Client: My target is a CZB domain-containing protein from Rhodocyclales, possibly just one domain of it, and I have a 77-residue minibinder.

Target sequence: MKVVEEGYSETPVATIKANDQCAFGRWLKNDFPHAAKQGADYRRIDELHRKFHQCAGSIAELACAGKPDQARAELGSNGCYHRASTELVGALAAWKRQLS

Starting design: MSKLFKFYLEKFKKKAEKIPDMSKSEVMEFIEEAENTFEKLLPKMSDKEKIDAILDFALLMTEIHDKYLKLLIKELQ

Predicted structure:
């Protein structure tokens, strides 16, 4: 059981890191039909979403800690965020394509 | 996908283009507005519509977070 501390829920940094508190995370858990939650697409999106928030939160932490060069590097094409974001966007788009 | 959802999705996509001109608190208010609006629309949708809408909104939120991270880094320069 993870509890988001008040320190984590304050400011944009805490919001970015609080993956289990974001609306998309709640909808993945609570609003997707049960059958859709049984598939590989759902599992992939769930995993990539968690990774996206971890990487985005790390960038926000670096920026707020006065380390913009490190934050910028993580935002770059070889960084954790770019890879996670690209994979998440690709997986979302692929799943939408299957729905049509 | 309902016409109402498409209307809000397009509205929020256009507003997201303005994030570089927003303050941090304005971005947080925008995120809250977008999430609250969508949560009110979800119960009105069929299962197929929900899946499609959630995926579209996730794509929007990814764009918003990307722009916000760039704003944070820019303000520290």
């Amino acid at each position: 059981m993870k509890v988001v501390e008040e320190g984590y829920s304050e400011t944009p940094v805490a919001t970015i890191k609080a993956n289990d508190q974001c609306a998309f995370g709640r909808w993945l858990k609570n609003d997707f039909p049960h059958a859709a939650k049984q598939g590989a697409d759902y599992r992939r999106i769930d995993e990539l979403h968690r990774k996206f928030h971890q990487c985005a939160g790390s960038i926000a932490e670096l920026a707020c800690a006065g380390k913009p060069d490190q934050a910028r590097a993580e935002l770059g094409s070889n960084g954790c965020y770019h890879r996670a974001s690209t994979e998440l966007v690709g997986a979302l788009a692929a799943w939408k394509r299957q729905l049509s | 996908m309902s016409k109402l959802f498409k209307f809000y999705l397009e509205k929020f996509k256009k507003k997201a283009e303005k994030i570089p001109d927003m303050s941090k608190s304005e971005v947080m208010e925008f995120i809250e507005e977008a999430e609250n609006t969508f949560e009110k629309l979800l119960p009105k949708m069929s299962d197929k519509e929900k899946i499609d809408a959630i995926l579209d909104f996730a794509l929007l939120m990814t764009e918003i977070h990307d722009k916000y991270l760039k704003l944070l880094i820019k303000e520290l320069q």

How does the binder sit?

Consultant: Every structure and outcome here reflects a computer prediction, with no laboratory measurement behind it. The binder's third helix lies along a largely nonpolar stretch of the target, from Phe32 and Lys96, past Phe24, Leu92 and Phe52, to Ile59 and Leu75. Its second helix covers the target's Trp27, where the binder's Glu39 makes a hydrogen bond and also a salt bridge to neighbouring Arg26. This design is our first parent, the best so far against which a mutant is compared.

Client: What does p.Glu35Ser/p.Tyr68Val do to the binder?

Consultant: It leaves the score about level, so the parent stays. Ser35 only grazes the target's Ala23, where glutamate rested, and Val68 gives up tyrosine's contacts with the target's Pro12 and Ile16. Both large side chains seem dispensable.

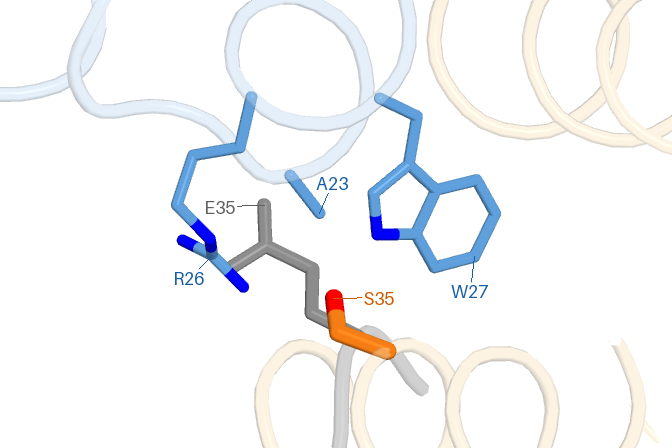
The p.Glu35Ser site beside target Ala23, Arg26 and Trp27, with the old side chain gray, the new one orange and target residues blue. Each close-up shows one of several predicted models, with close polar atoms joined by dashes; the text counts only contacts that most of the models share.

Client: And p.Lys48His?

Consultant: Predicted binding is essentially unchanged, and the edit is dropped. Lysine and histidine both merely brush the target's Leu99, so there is little to gain or lose.

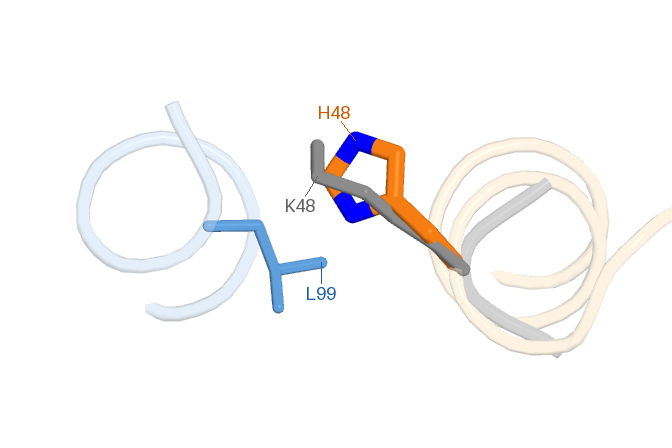
The p.Lys48His edit near target Leu99.

Client: What about p.Asp47Glu?

Consultant: It ties with the parent, which stays. The longer side chain keeps the negative charge and still leans on the target's Pro33.

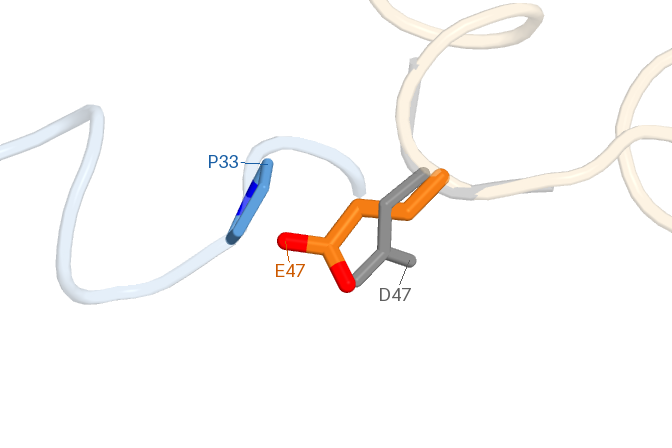
The p.Asp47Glu edit near target Pro33.

Client: How does p.Leu69Tyr fare?

Consultant: About the same by the score, so leucine remains. It nestles among the target's Ala56, Ile59, Ala60, Leu75 and Tyr81. Tyrosine loses Ala60 and Tyr81 but keeps the rest, suggesting that a ring fits without adding anything.

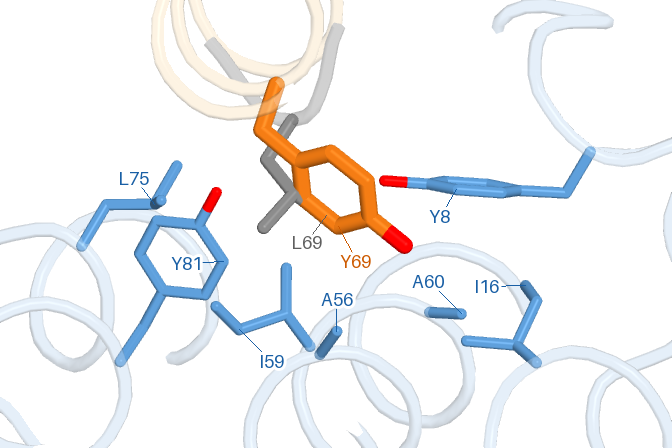
The p.Leu69Tyr edit among target Ala56, Ile59, Leu75 and Tyr81.

Client: And p.Met28Ser/p.Ile73Leu?

Consultant: No appreciable change is predicted, and neither edit is kept. Ser28 loses methionine's contact with the target's Thr15. Leu73, as big and as greasy as isoleucine, retains the target's Ala71, Arg72 and Leu75 and adds Ile59.

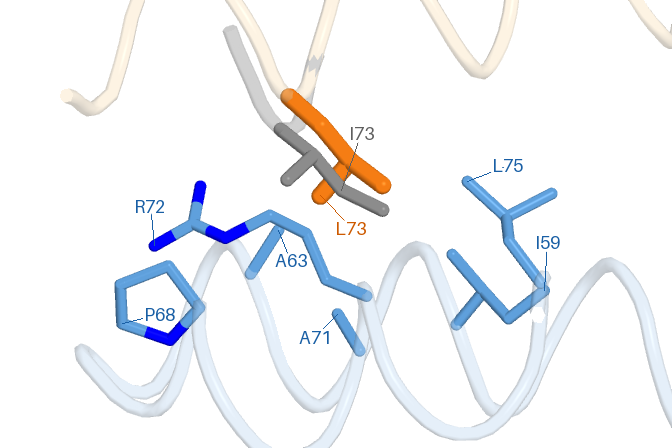
The p.Ile73Leu edit among target Ile59, Ala71, Arg72 and Leu75.

Client: What happens with p.Glu39Asp/p.Leu69Tyr?

Consultant: The score holds steady, as does the parent. Asp39 no longer lies against the target's Trp27, but preserves the hydrogen bond to it and the salt bridge to Arg26, so a shorter acid apparently serves. Tyr69 now meets the target's Ile16, Ala56 and Tyr81.

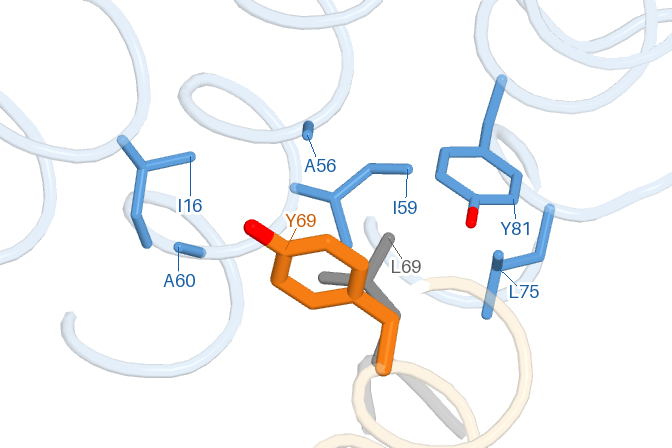
The p.Leu69Tyr edit among target Ile16, Ala56 and Tyr81.

Client: What about p.Leu42Ala/p.Asp56Ile?

Consultant: That is predicted to diminish binding sharply, and is discarded. In the parent, Leu42 covers the target's Trp27 and Asp31, while Asp56 forms a salt bridge with its Lys96. The mutant cannot be placed reliably, so its contacts are unknown. Losing the nonpolar cover, the charge pair or both could be responsible.

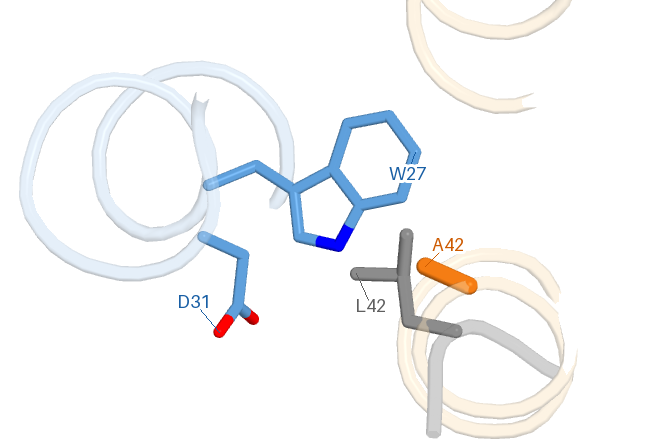
The p.Leu42Ala site beside target Trp27 and Asp31.

Client: And p.Ile51Gln/p.Asp52Leu?

Consultant: This mutant is far superior by the score and becomes the parent. Isoleucine touched the target's Phe32, Pro33 and Leu99; Gln51 keeps only Phe32. Leu52 trades aspartate's salt bridge to the target's Lys96 for nonpolar contact with that lysine and Leu99. Lysine has a long hydrocarbon stem, so leucine may suit this spot while the binder's Asp56 supplies the countercharge. Still, neither edit can be credited separately.

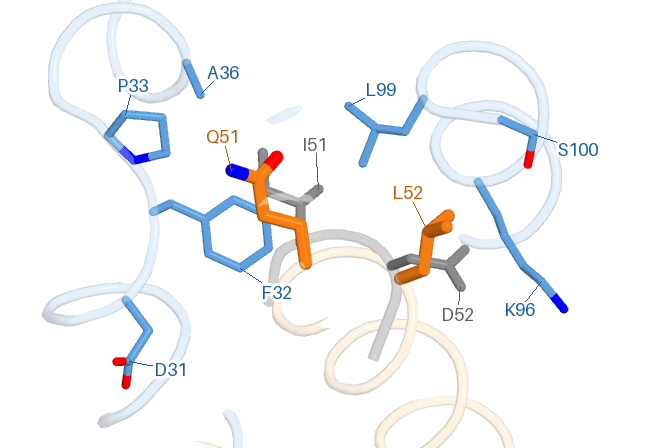
The p.Ile51Gln/p.Asp52Leu edits near target Phe32, Pro33, Lys96 and Leu99.

Client: How about p.Leu55Val/p.Ala58Ile?

Consultant: It is markedly inferior by the score, and the parent stands. Val55 adds the target's Phe32 and Leu92 to Trp95 and Lys96. Ile58 adds the target's Trp27 and Leu28 to alanine's Phe24 and Leu92. More contact need not mean better fit: the binder's Ile54 loses the target's Phe24, perhaps because bulk at 58 crowds it out. Both new residues also favor helices less than the old ones.

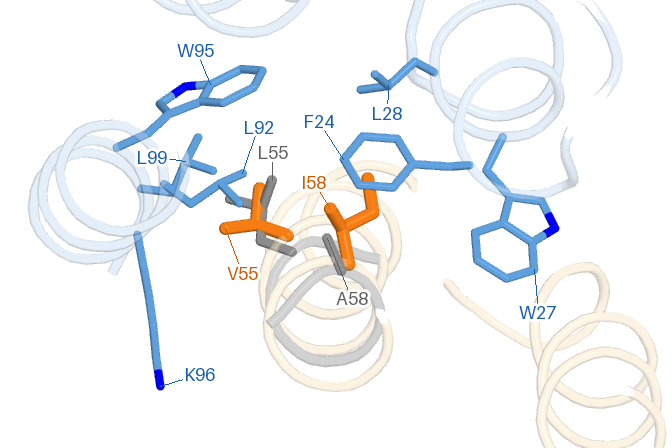
The p.Leu55Val/p.Ala58Ile edits among target Phe24, Trp27, Leu92 and Trp95.

Client: What does p.Thr62Val do?

Consultant: It is predicted to boost binding and is carried forward. Both side chains touch the target's Phe52, Leu88 and Val89. Valine has nearly threonine's shape, with a methyl replacing the hydroxyl, so the gain plausibly comes from no longer burying a polar group in an oily patch.

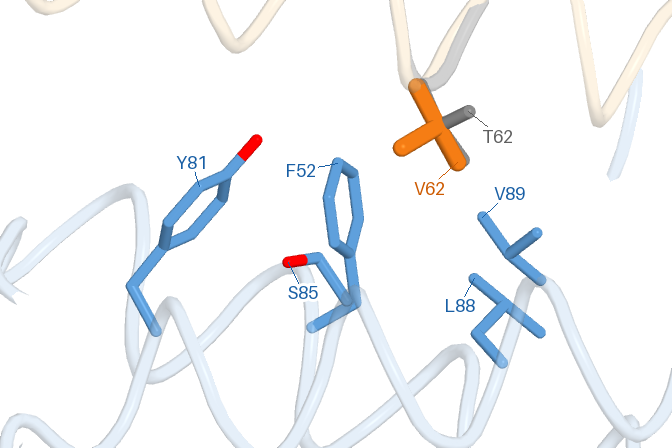
The p.Thr62Val edit against target Phe52, Leu88 and Val89.

Client: And p.Lys24Val/p.Met28Leu?

Consultant: The pair is superior by the score, and both edits join the parent. Neither lysine nor valine at 24 holds a lasting contact with the target, and Leu28 meets the target's Thr15 just as methionine did. The contacts leave this gain unexplained.

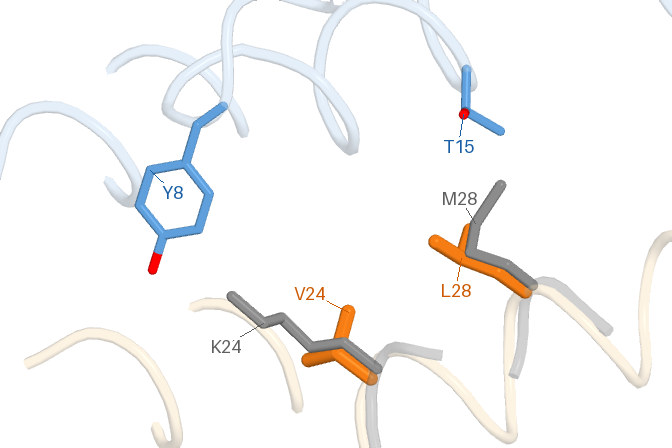
The p.Lys24Val/p.Met28Leu edits, with target Tyr8 and Thr15.

Client: What about p.Ser25Lys?

Consultant: Predicted binding hardly moves, so serine stays. Neither residue engages the target, leaving the added charge without a partner there.

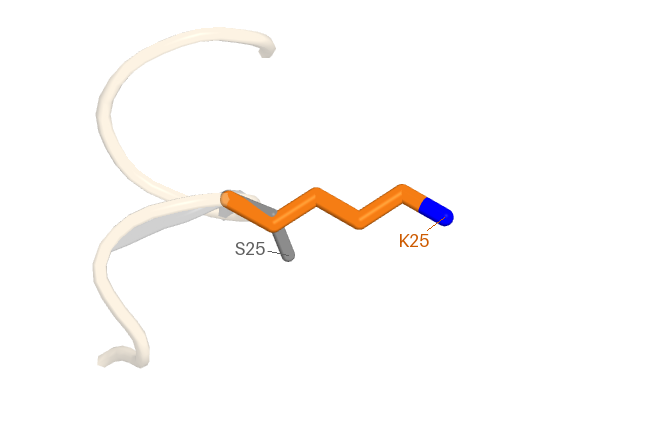
The p.Ser25Lys edit, with no target residue near enough to draw.

Client: How does p.Phe57Leu fare?

Consultant: It is inferior by the score and is set aside. Phenylalanine spans the target's Ala23, Phe24 and Trp27, whereas leucine reaches only Trp27. The salt bridge from the binder's Glu39 to the target's Arg26 also disappears. A broad ring probably fills this aromatic corner better.

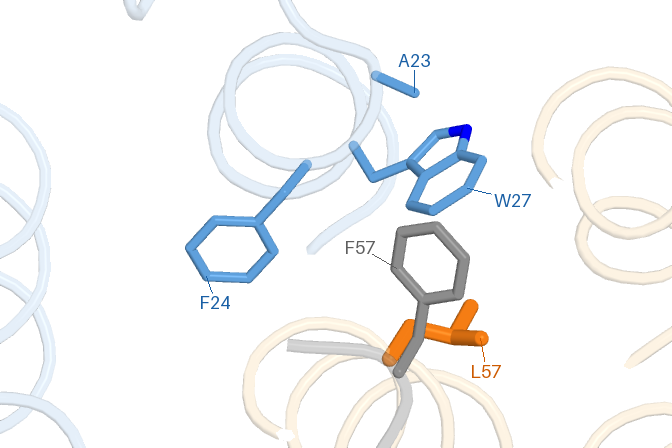
The p.Phe57Leu edit beside target Ala23, Phe24 and Trp27.

Client: And p.Glu39Phe/p.Leu52Asp?

Consultant: A steep drop in binding is predicted, so the parent is retained. No dependable arrangement of the complex emerges. Phenylalanine cannot reproduce Glu39's polar bonds to the target's Arg26 and Trp27, and restoring Asp52 removes leucine from the target's Lys96 and Leu99. Either change could contribute.

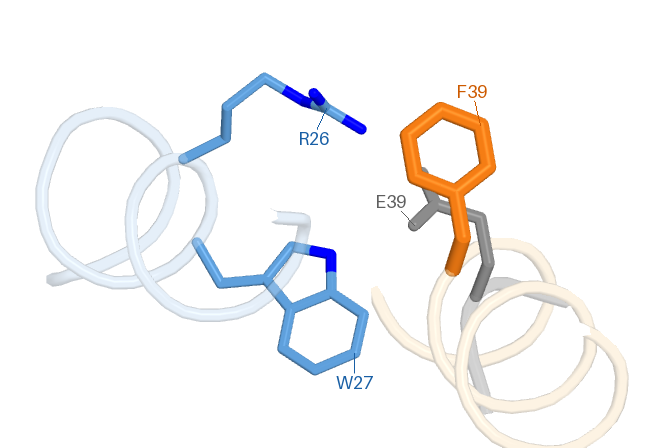
The p.Glu39Phe site beside target Arg26 and Trp27.

Client: What happens with p.Ile73Phe?

Consultant: This edit is predicted to diminish binding greatly and is not kept. In the current parent, isoleucine fits among the target's Ile59, Pro68, Ala71 and Arg72; phenylalanine keeps only Ala71 and Arg72. Farther along the helix, the binder's Phe57 loses the target's Ala23 and Phe24. Since leucine was tolerated at 73, the ring may be too bulky and lever the helix away.

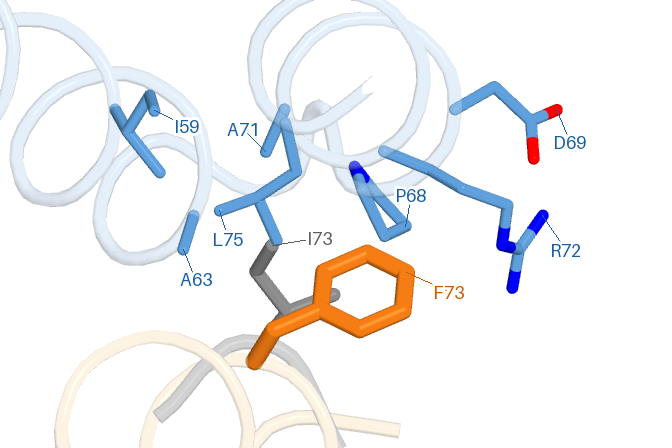
The p.Ile73Phe edit among target Ile59, Pro68, Ala71 and Arg72.

Client: And p.Asp66Ile/p.Ile73Trp?

Consultant: By the score it is much inferior, and we keep the parent. Ile66 preserves the backbone hydrogen bond with the target's Tyr81 and adds side-chain contact with Tyr81 and Ser85. Trp73 lies against the target's Arg72 and Leu75, having left Ile59, Pro68 and Ala71. That echoes the trouble with phenylalanine, although Ile66 may share the blame.

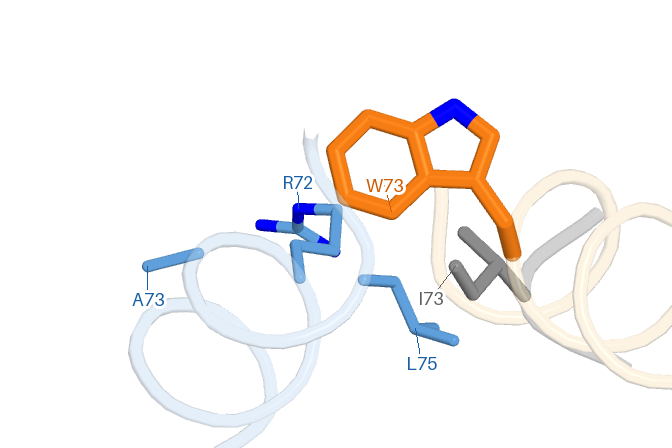
The p.Ile73Trp edit near target Arg72 and Leu75, with the old binder overlaid on the new pose.

Client: What about p.Glu63Asp/p.His65Ile?

Consultant: It comes out roughly even and is not adopted. Neither acid at 63 has a stable partner on the target. Ile65 rests against the target's Phe52 as histidine did, so that contact seems not to need a ring.

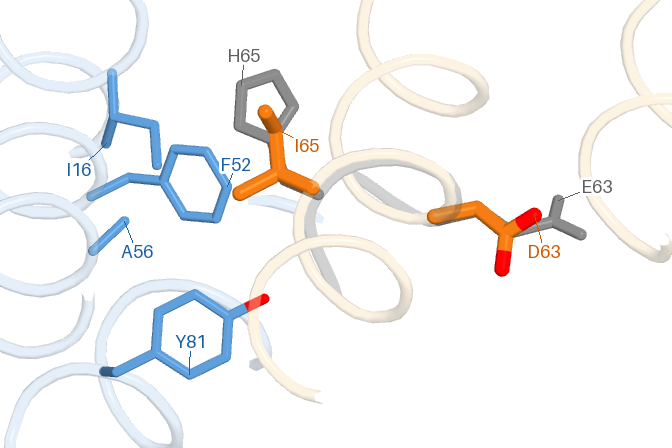
The p.Glu63Asp/p.His65Ile edits, with target Ile16, Phe52, Ala56 and Tyr81.

Client: How does p.Val62Met/p.Leu69Val do?

Consultant: Diminished binding is predicted, leaving the parent in place. Met62 keeps valine's partners and also reaches the target's Ser85. Val69 holds the target's Leu75 and Tyr81 but loses Ala56 and Ile59. Valine may be too short there, or methionine too long at 62; the pair cannot tell us which.

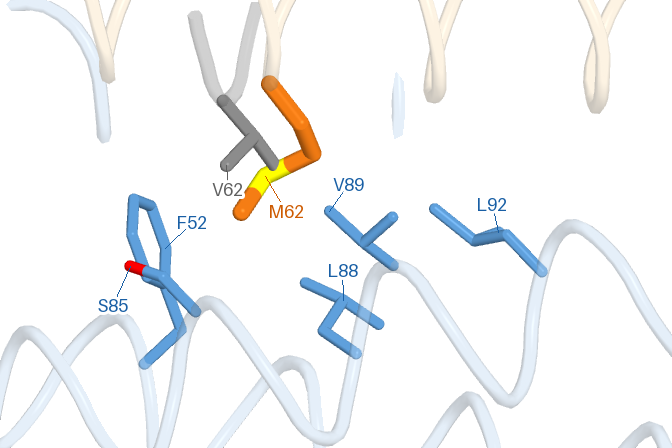
The p.Val62Met edit among target Phe52, Ser85, Leu88 and Val89.

Client: And p.Ile54Tyr/p.Leu69His?

Consultant: It is far inferior by the score and is passed over. Isoleucine sat among the target's Phe24, Trp27 and Phe32, but Tyr54 touches only Trp27, and the binder's Phe38 and Glu39 both lose hold of that tryptophan. His69 loses the target's Ile59. Tyrosine may crowd the aromatic cluster, and histidine may be too polar for its site, though their effects are not separable.

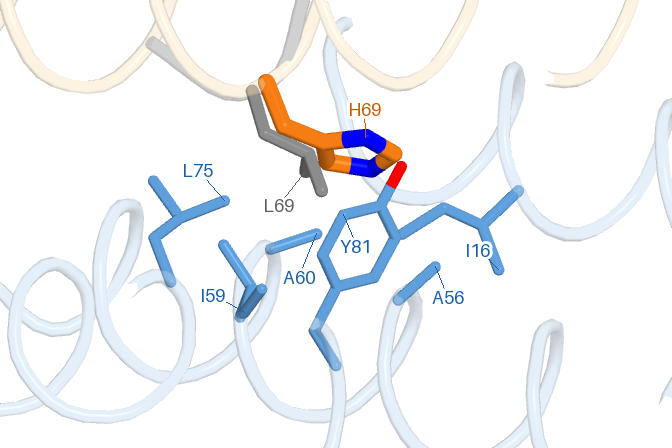
The p.Leu69His edit among target Ala56, Ile59, Leu75 and Tyr81.

Client: Which design is best overall?

Consultant: The one carrying p.Lys24Val/p.Met28Leu/p.Ile51Gln/p.Asp52Leu/p.Thr62Val. It is far superior to the start by the score, and its interface is predicted with confidence.

Final design: MSKLFKFYLEKFKKKAEKIPDMSVSEVLEFIEEAENTFEKLLPKMSDKEKQLAILDFALLMVEIHDKYLKLLIKELQ

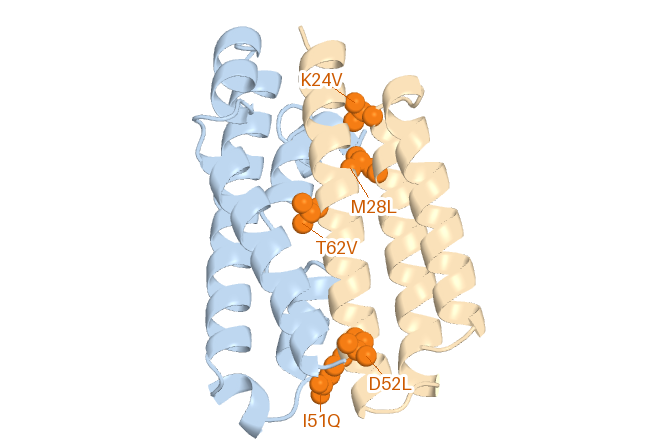
The whole final complex, with the target pale blue, the binder pale orange and side chains that differ from the start as orange spheres.

Client: So what does this target want from a binder?

Consultant: The predictions favor a long helix with closely fitted nonpolar side chains. Single edits give the clearest evidence: valine over threonine at binder position 62, against the target's Phe52, Leu88 and Val89; phenylalanine over leucine at 57, against its Phe24 and Trp27; and isoleucine over phenylalanine at 73, near its Ile59 and Ala71.

Paired edits, less decisively, favor Gln51 with Leu52 by the target's Phe32, Lys96 and Leu99, and Val24 with Leu28 for reasons that remain unclear. They also support keeping the binder's Leu42, Ile54, Leu55 and small Ala58, with acids at 39 and 56 facing the target's Arg26 and Lys96. Position 69 takes leucine or tyrosine, while 25, 35, 47, 48, 63, 65 and 68 tolerate the changes tried.

The predictions argue against large rings at 73 and, more tentatively, against extra bulk at 54 or 58, valine or histidine at 69, and removing either of those acids.